# Mutating a minibinder against a Paenibacillus acetyltransferase

The target was a GNAT family N-acetyltransferase from Paenibacillus.

Target sequence: MIMIRPLTEADLEQHLQLCSALDQESEFMLLEPDERTTSVEQHRFINQPLMDAEHSTILVAEDEGRLVGHLVAQGSELARIRHSVYLVIGVLREYSNQGLGSQLFGALEHWRQANHITRLELTVMAHNEAALALYTKQGFDIEGVKRNSIRIRGQCMDEYYMARIFVE

Starting minibinder: MKYKLSLEELEFILDEFYKLFLRAKKKGKKSVSLLVWFEDDDDYLYFYVNGGVFSVPFKNIEITPEQLEMLREFARKLSQ

Backbone model:
């Protein structure tokens, strides 16, 4: 049984540990292994505004008290972009069987509707085949190529800009 | 085959959702939700409150009359 729910203040230390574990497991995360030196207090400062705002949310996947994945939806109070959120999704390798990613998107759907979000957008490394398959399945389209935006082991990689649009 | 939800499982889930609800209420949030996924066969329960309305959409879960009564009692608790 996996529960997907909003991040709470009680989760912040374990959430930081989750973020660090994702950095260690995957070359598809922005941060290199061990590049995250954030304290729990700094982590709270960064995340508390997203947890408090109506235009943003952070969802966590919990398996018997252990955080195993998350979805960050970062929005804005600015009127012209209030309808849009930028997404970051991460799932521990042990749980990366395509099922949990879809459930995180499923859990976002009611929040999106309740908060009048009609555009979901993200960037993804072009060689991240599993993430591309997930986002395509979730109805995202490629809107452009962000060329040479990430360097991994000395080699520049492209990213895709992807978005999903909902009709109100 | 529908997932057979135990009374103990539902009681635990409702307790977890109630904590989230109280936190959301204290913060003045318009909505709060909890998705519970039973990994095989994409079986789920989805608890949410939006605009004061409590809803529990679900997929492929067997809900007994006793469990329905627990949900009704819980809905009354949320209105307090």
């Amino acid at each position: 049984m996996i529960m997907i729910r909003p991040l709470t203040e009680a989760d912040l230390e374990q959430h930081l540990q989750l973020c660090s574990a994702l950095d260690q497991e995957s070359e598809f995360m922005l941060l290199e292994p061990d590049e995250r030196t954030t304290s729990v207090e700094q982590h709270r400062f960064i995340n508390q505004p997203l947890m408090d705002a109506e235009h943003s949310t952070i969802l966590v996947a919990e398996d018997e008290g252990r955080l195993v994945g998350h979805l960050v939806a970062q929005g804005s109070e600015l009127a012209r972009i209030r309808h849009s959120v930028y997404l970051v999704i991460g799932v521990l390798r042990e749980y990366s069987n395509q099922g949990l990613g879809s459930q995180l998107f499923g859990a976002l759907e009611h929040w999106r509707q309740a908060n009048h979000i009609t555009r979901l957008e993200l960037t993804v490394m072009a060689h991240n085949e599993a993430a591309l398959a997930l986002y395509t399945k979730q109805g995202f389209d490629i809107e452009g190529v962000k060329r040479n935006s990430i360097r991994i082991r000395g080699q520049c990689m492209d990213e895709y800009y992807m978005a999903r649009i909902f009709v109100e | 085959m529908k997932y057979k939800l135990s009374l103990e499982e539902l009681e635990f889930i409702l307790d977890e959702f109630y904590k989230l609800f109280l936190r959301a209420k204290k913060k003045g949030k318009k909505s709060v939700s909890l998705l519970v996924w039973f990994e095989d066969d994409d079986d789920y329960l989805y608890f949410y409150v939006n605009g004061g309305v409590f809803s529990v959409p679900f997929k492929n879960i067997e809900i007994t009359p006793e469990q329905l009564e627990m949900l009704r009692e819980f809905a009354r608790k949320l209105s307090q």

All structures and effects on binding described here were predicted by computation, not measured.

## R23E/K29P

R23E/K29P gave a large predicted loss. In the binder's first helix, R23 had formed a salt bridge with target E9 and touched T8, while loop residue K29 had hydrogen-bonded to the backbone of target M51, D52 and A53. Neither replacement kept a steady contact, and the binder docked differently. The starting sequence remained the working design.

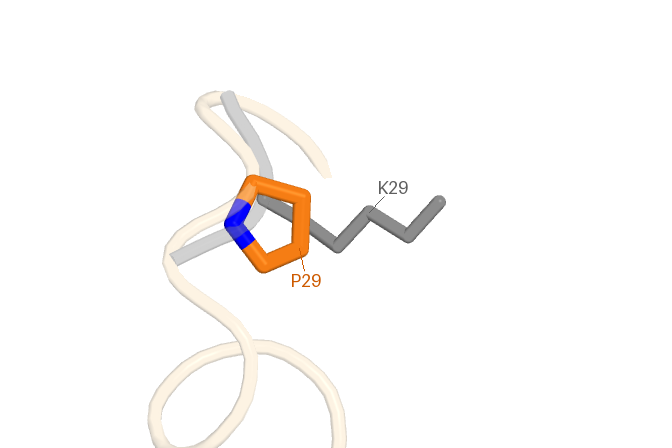
K29P, with the old binder overlaid on the new pose, the old side chain gray and the new one orange; no target residue, otherwise blue, is near enough to appear. Dashes in these pictures mark polar contacts in a single prediction; the text counts only contacts that most of the models share.

## L20F/V36M

Predicted affinity was much lower with L20F/V36M. Helical L20 had rested against target R5 and P6, and V36, in the binder's first strand, against target M1. Both contacts vanished as the pose changed, perhaps because the larger side chains did not fit together.

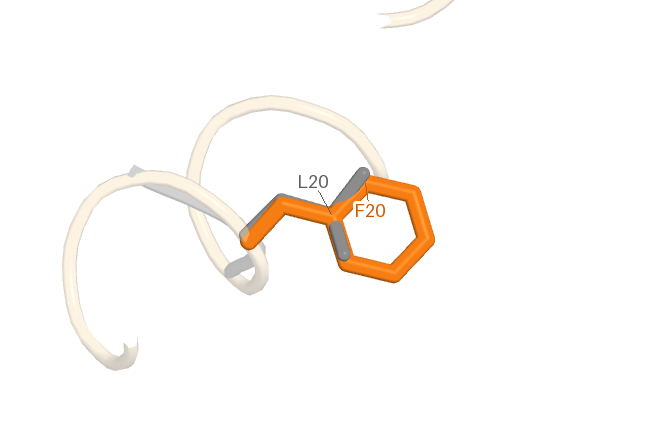
L20F, with the old binder overlaid on the new pose and no target residue in range.

## S31T/E39M

S31T/E39M was predicted to be strongly deleterious. S31, in the first strand, had only grazed target W111, A114 and N115, and loop residue E39 had touched target I2. The binder shifted and lost these contacts, though they seem too modest to explain so large an effect.

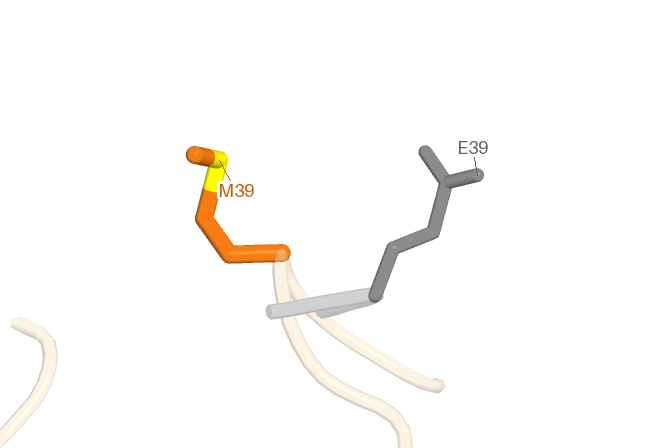
E39M, with the old binder superposed on the new pose and no target residue nearby.

## R23D/W37I

R23D/W37I produced a predicted gain and became the working design. I37 kept the first strand's backbone hydrogen bond to target I2 and the contact with Q103, but gave up the tryptophan's contacts with target I2, G99 and L100. D23 traded the salt bridge for a like charge near target E9. Binder K29 also lost its hydrogen bond to target D52, and binder E39 left I2.

These contacts do not explain the gain. Isoleucine's preference for strands may have helped, but neither mutation was tested alone.

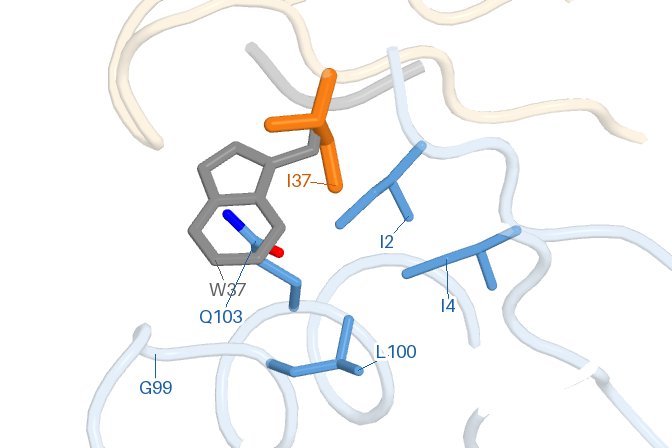
W37I beside target I2, I4, G99, L100 and Q103.

## D23E/K30E

D23E/K30E was predicted to destabilize the complex. The longer E23 reached target T8 but still put negative charge near E9, and binder K27 lost its salt bridge to that glutamate. Loop residue 30 kept its backbone hydrogen bond to target E54, and binder L34 gained target R5. Making the binder more acidic beside this acidic patch plausibly outweighed the added packing.

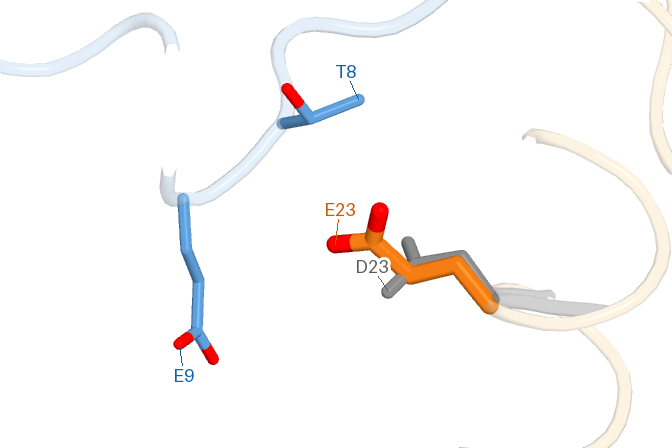
D23E with target T8 and E9.

## S33F/L35F

With S33F/L35F, predicted affinity was lower. In the first strand, S33 had only skimmed the target, whereas F33 lay against its I4, P6, L59 and A107. F35 preserved the leucine's backbone bond to target I4 and its packing with I4 and A107. In the second strand, however, Y46 lost its hydrogen bond to the target A107 backbone and Y48 left H110. The added rings may have pushed that strand off the target helix.

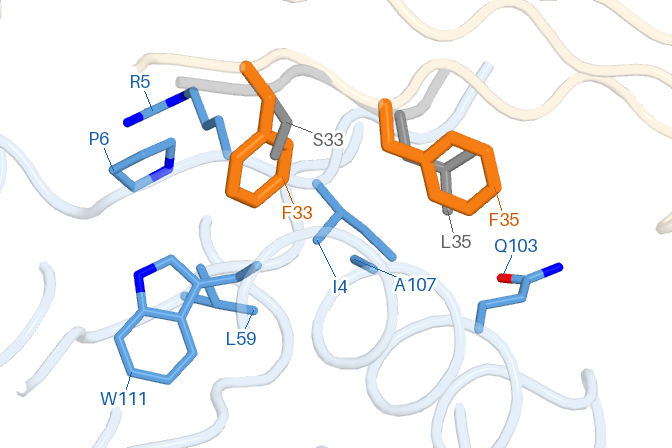
S33F and L35F among target I4, R5, P6, L59, Q103, A107 and W111.

## F12Y/Y48W

F12Y/Y48W was predicted to be neutral and was not kept. Y12, in the first helix, covered target M1 and M3 as phenylalanine had, and W48 met target H110 as tyrosine had. Both sites apparently accepted a different aromatic ring.

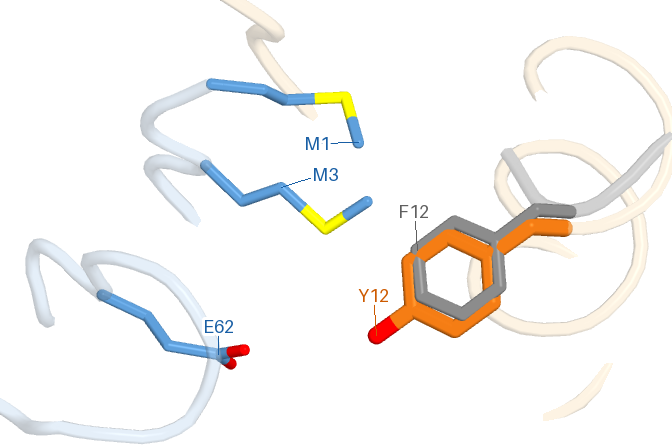
F12Y near target M1, M3 and E62.

## L35I/V36M

A large predicted loss followed L35I/V36M. I35 retained the backbone bond to target I4 and the contact with A107, but no longer packed against I4. M36 reached target M3 as well as M1. Elsewhere, binder I13 left target M1, and the hydrogen bonds from binder K30 to E54 and Y46 to A107 disappeared. Reshaping the central strand seems to have loosened the surrounding interface.

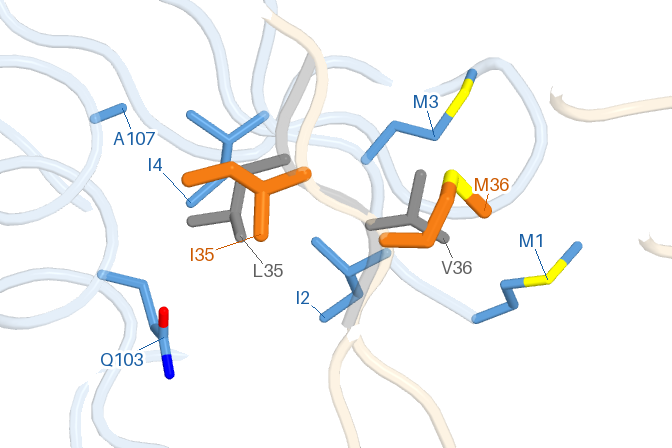
L35I and V36M with target M1, I2, M3, I4, Q103 and A107.

## K27F/L34A

K27F/L34A was predicted to destabilize the complex severely. In the first helix, F27 touched target D52 but could not replace the lysine's salt bridge to E9. In the first strand, A34 hardly reached target M3, which leucine had covered. Binder F12 also left M3, and Y46 lost its bond to target A107. Either the missing charge or the thinner hydrophobic packing could have been responsible.

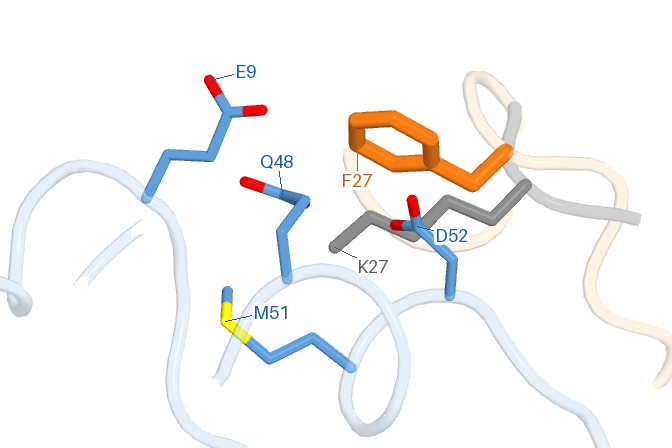
K27F facing target E9, Q48, M51 and D52.

## D23K/L35G

Predicted affinity fell sharply with D23K/L35G. Lysine might have complemented target E9, but the binder adopted another pose in which neither new residue held a contact. Glycine removed the side chain that had met target I4 and A107, and the backbone bond to I4 went too. Since glycine favors strands poorly, it may have masked any benefit of the charge reversal.

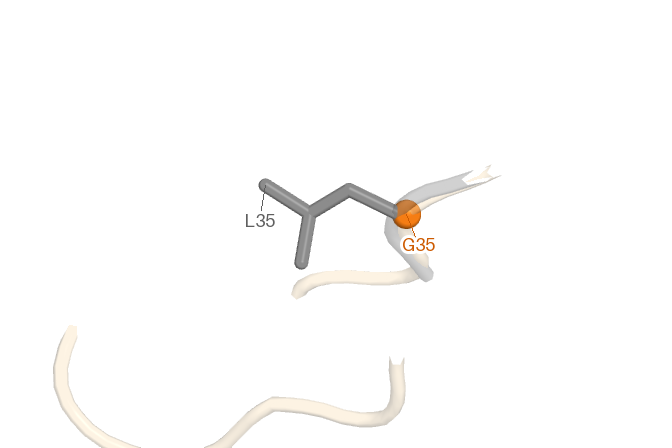
L35G, with the old binder overlaid on the new pose and no target residue within reach.

## K29Y/K30L

K29Y/K30L brought a large predicted loss. The binder's loop had gripped the target through K29, bonded to the M51 and A53 backbone and lying against D52, and through the K30 backbone bond to E54. All of this was lost in a changed pose. Uncharged side chains probably suited this acidic stretch less well than lysines.

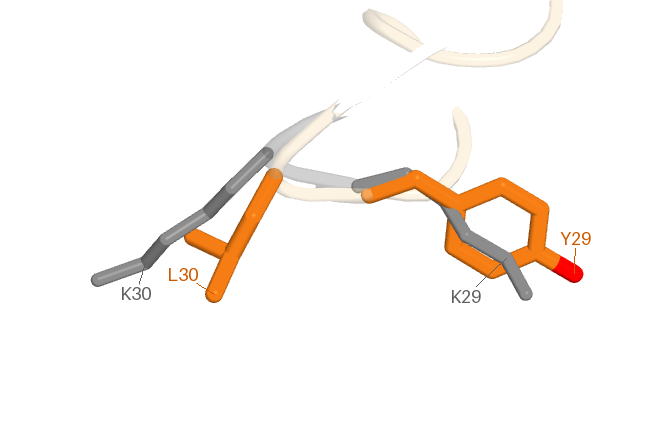
K29Y and K30L, with the old binder superposed on the new pose and no target residue close by.

## K27S/F38E

For K27S/F38E, predicted affinity was far lower. K27 had paired with target E9, and loop residue F38 had lain against target M1. Serine is short and uncharged, and glutamate is a poor partner for methionine, but the variant could not be placed reliably, so these explanations remain tentative.

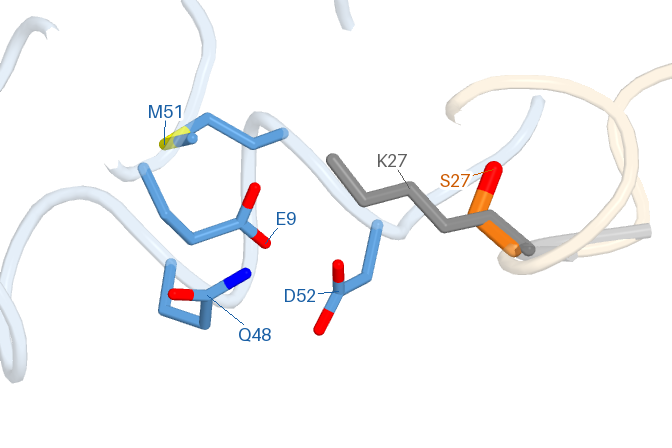
K27S, with the variant overlaid on the earlier pose, beside target E9, Q48, M51 and D52.

## Y46L/F47L

Y46L/F47L was predicted to be beneficial and was carried forward as the working design. In the second strand, L46 stayed against target H110 but gave up the tyrosine's hydrogen bond to A107. Residue 47 had no steady target contact before or after. Binder Y48 gained a hydrogen bond to the H110 backbone and L34 picked up target R5, while F12 left target M1 and L35 left A107.

The smaller side chains may have let the sheet settle differently against the target helix. Evidently the A107 hydrogen bond was dispensable, so its loss in earlier designs was probably a symptom of other changes.

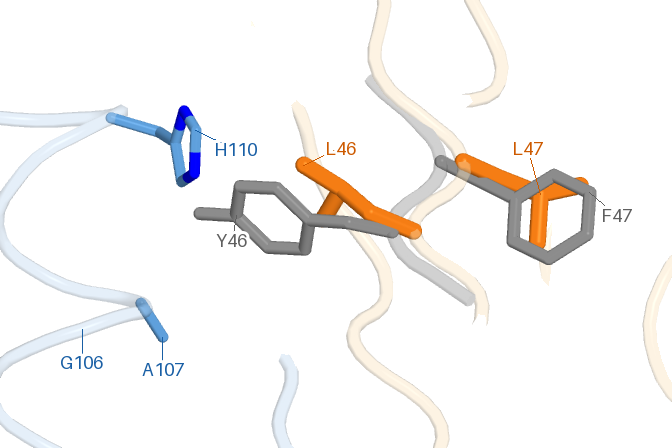
Y46L and F47L with target G106, A107 and H110.

## L20V/N50D

L20V/N50D was predicted to be deleterious. V20 still met target R5 and P6, but D50, in the second strand, lost the asparagine's contact with target A114. Binder Y48 lost its bond to H110, and K27 exchanged its E9 salt bridge for contact with target D52. New contacts from binder E16 to target M3 and D23 to T8 apparently did not compensate.

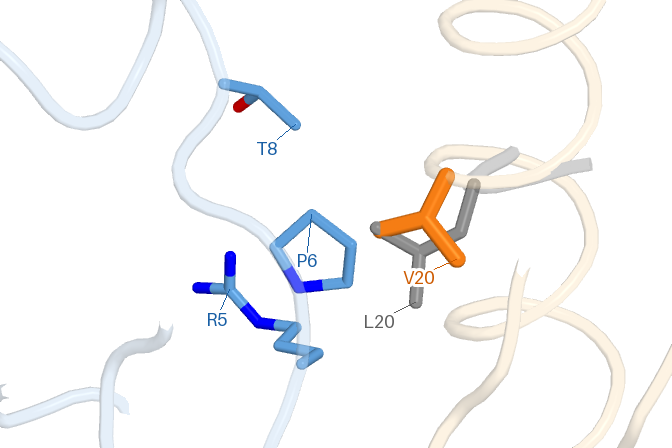
L20V beside target R5, P6 and T8.

## K29M/S31I

K29M/S31I resulted in a large predicted loss, with no trustworthy placement of the binder. Methionine lacks the amino group suited to the backbone of target M51 and A53, and isoleucine added bulk where serine had brushed target W111, A114 and N115. Either could have disrupted docking.

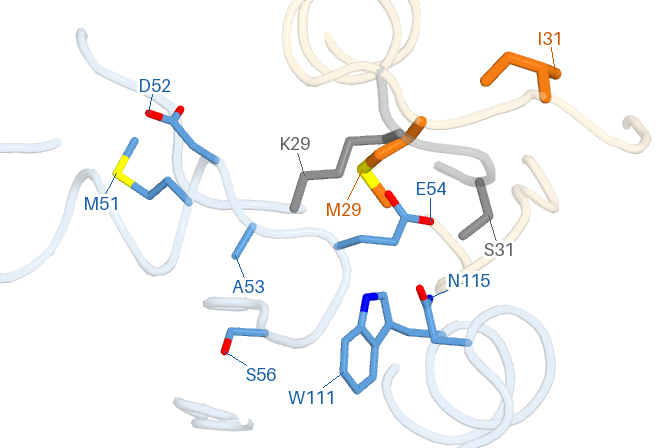
K29M and S31I, with the variant overlaid on the earlier pose, near target M51, D52, A53, E54, S56, W111 and N115.

## L20V/S33L

Predicted affinity was essentially unchanged by L20V/S33L, and the working design stood. V20 again kept target R5 and P6, while L33 reached target A107. Binder L35 regained A107, E16 touched target M3 and K27 touched D52, without net benefit. Valine's tolerance here points toward N50D as the cause of the L20V/N50D loss, although S33L could have offset a cost.

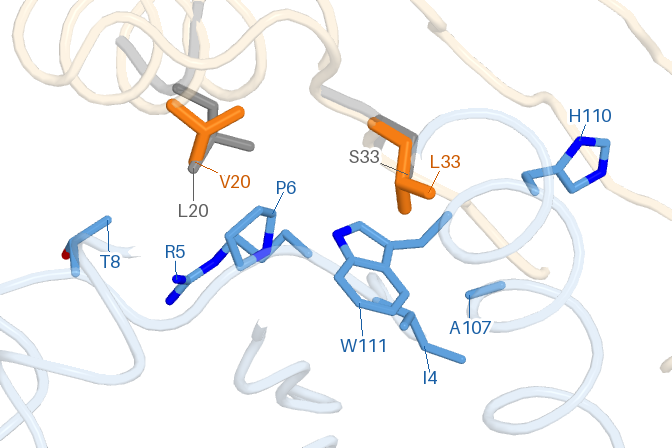
L20V and S33L among target I4, R5, P6, T8, A107, H110 and W111.

## What this target wants from a binder

The best design carried R23D/W37I/Y46L/F47L, with a confidently modelled interface and higher predicted affinity than the start.

Final minibinder: MKYKLSLEELEFILDEFYKLFLDAKKKGKKSVSLLVIFEDDDDYLLLYVNGGVFSVPFKNIEITPEQLEMLREFARKLSQ

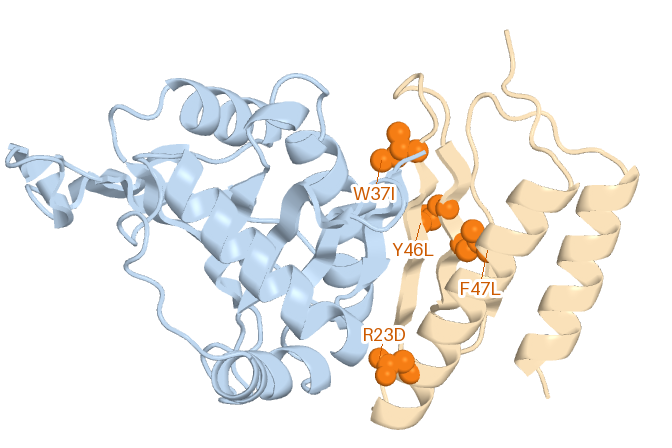
The final complex, with the target pale blue, the binder pale orange and side chains that differ from the start shown as orange spheres.

The predictions favored a binder strand paired with the target's N-terminal strand, through backbone bonds from L35 to target I4 and I37 to target I2. Around it, hydrophobic binder residues F12, I13, L34, V36 and F38 covered target M1 and M3, and an aliphatic residue at 20 met R5 and P6. Designs that shrank L34, replaced L35, put methionine at 36 or charged position 38 all fared worse.

At the acidic patch, the predictions favored binder lysines: K27 for target E9, and K29 and K30 along target M51 to E54. Every design that replaced one lost ground, whereas a salt bridge from position 23 was unnecessary. Against the target helix bearing H110 and A114, they favored leucine at binder position 46, an aromatic at 48 and neutral asparagine at 50. Serine at 31 was best left alone, and extra bulk at 33 brought no predicted gain. Because mutations always came in pairs, each of these single-position preferences remains an inference.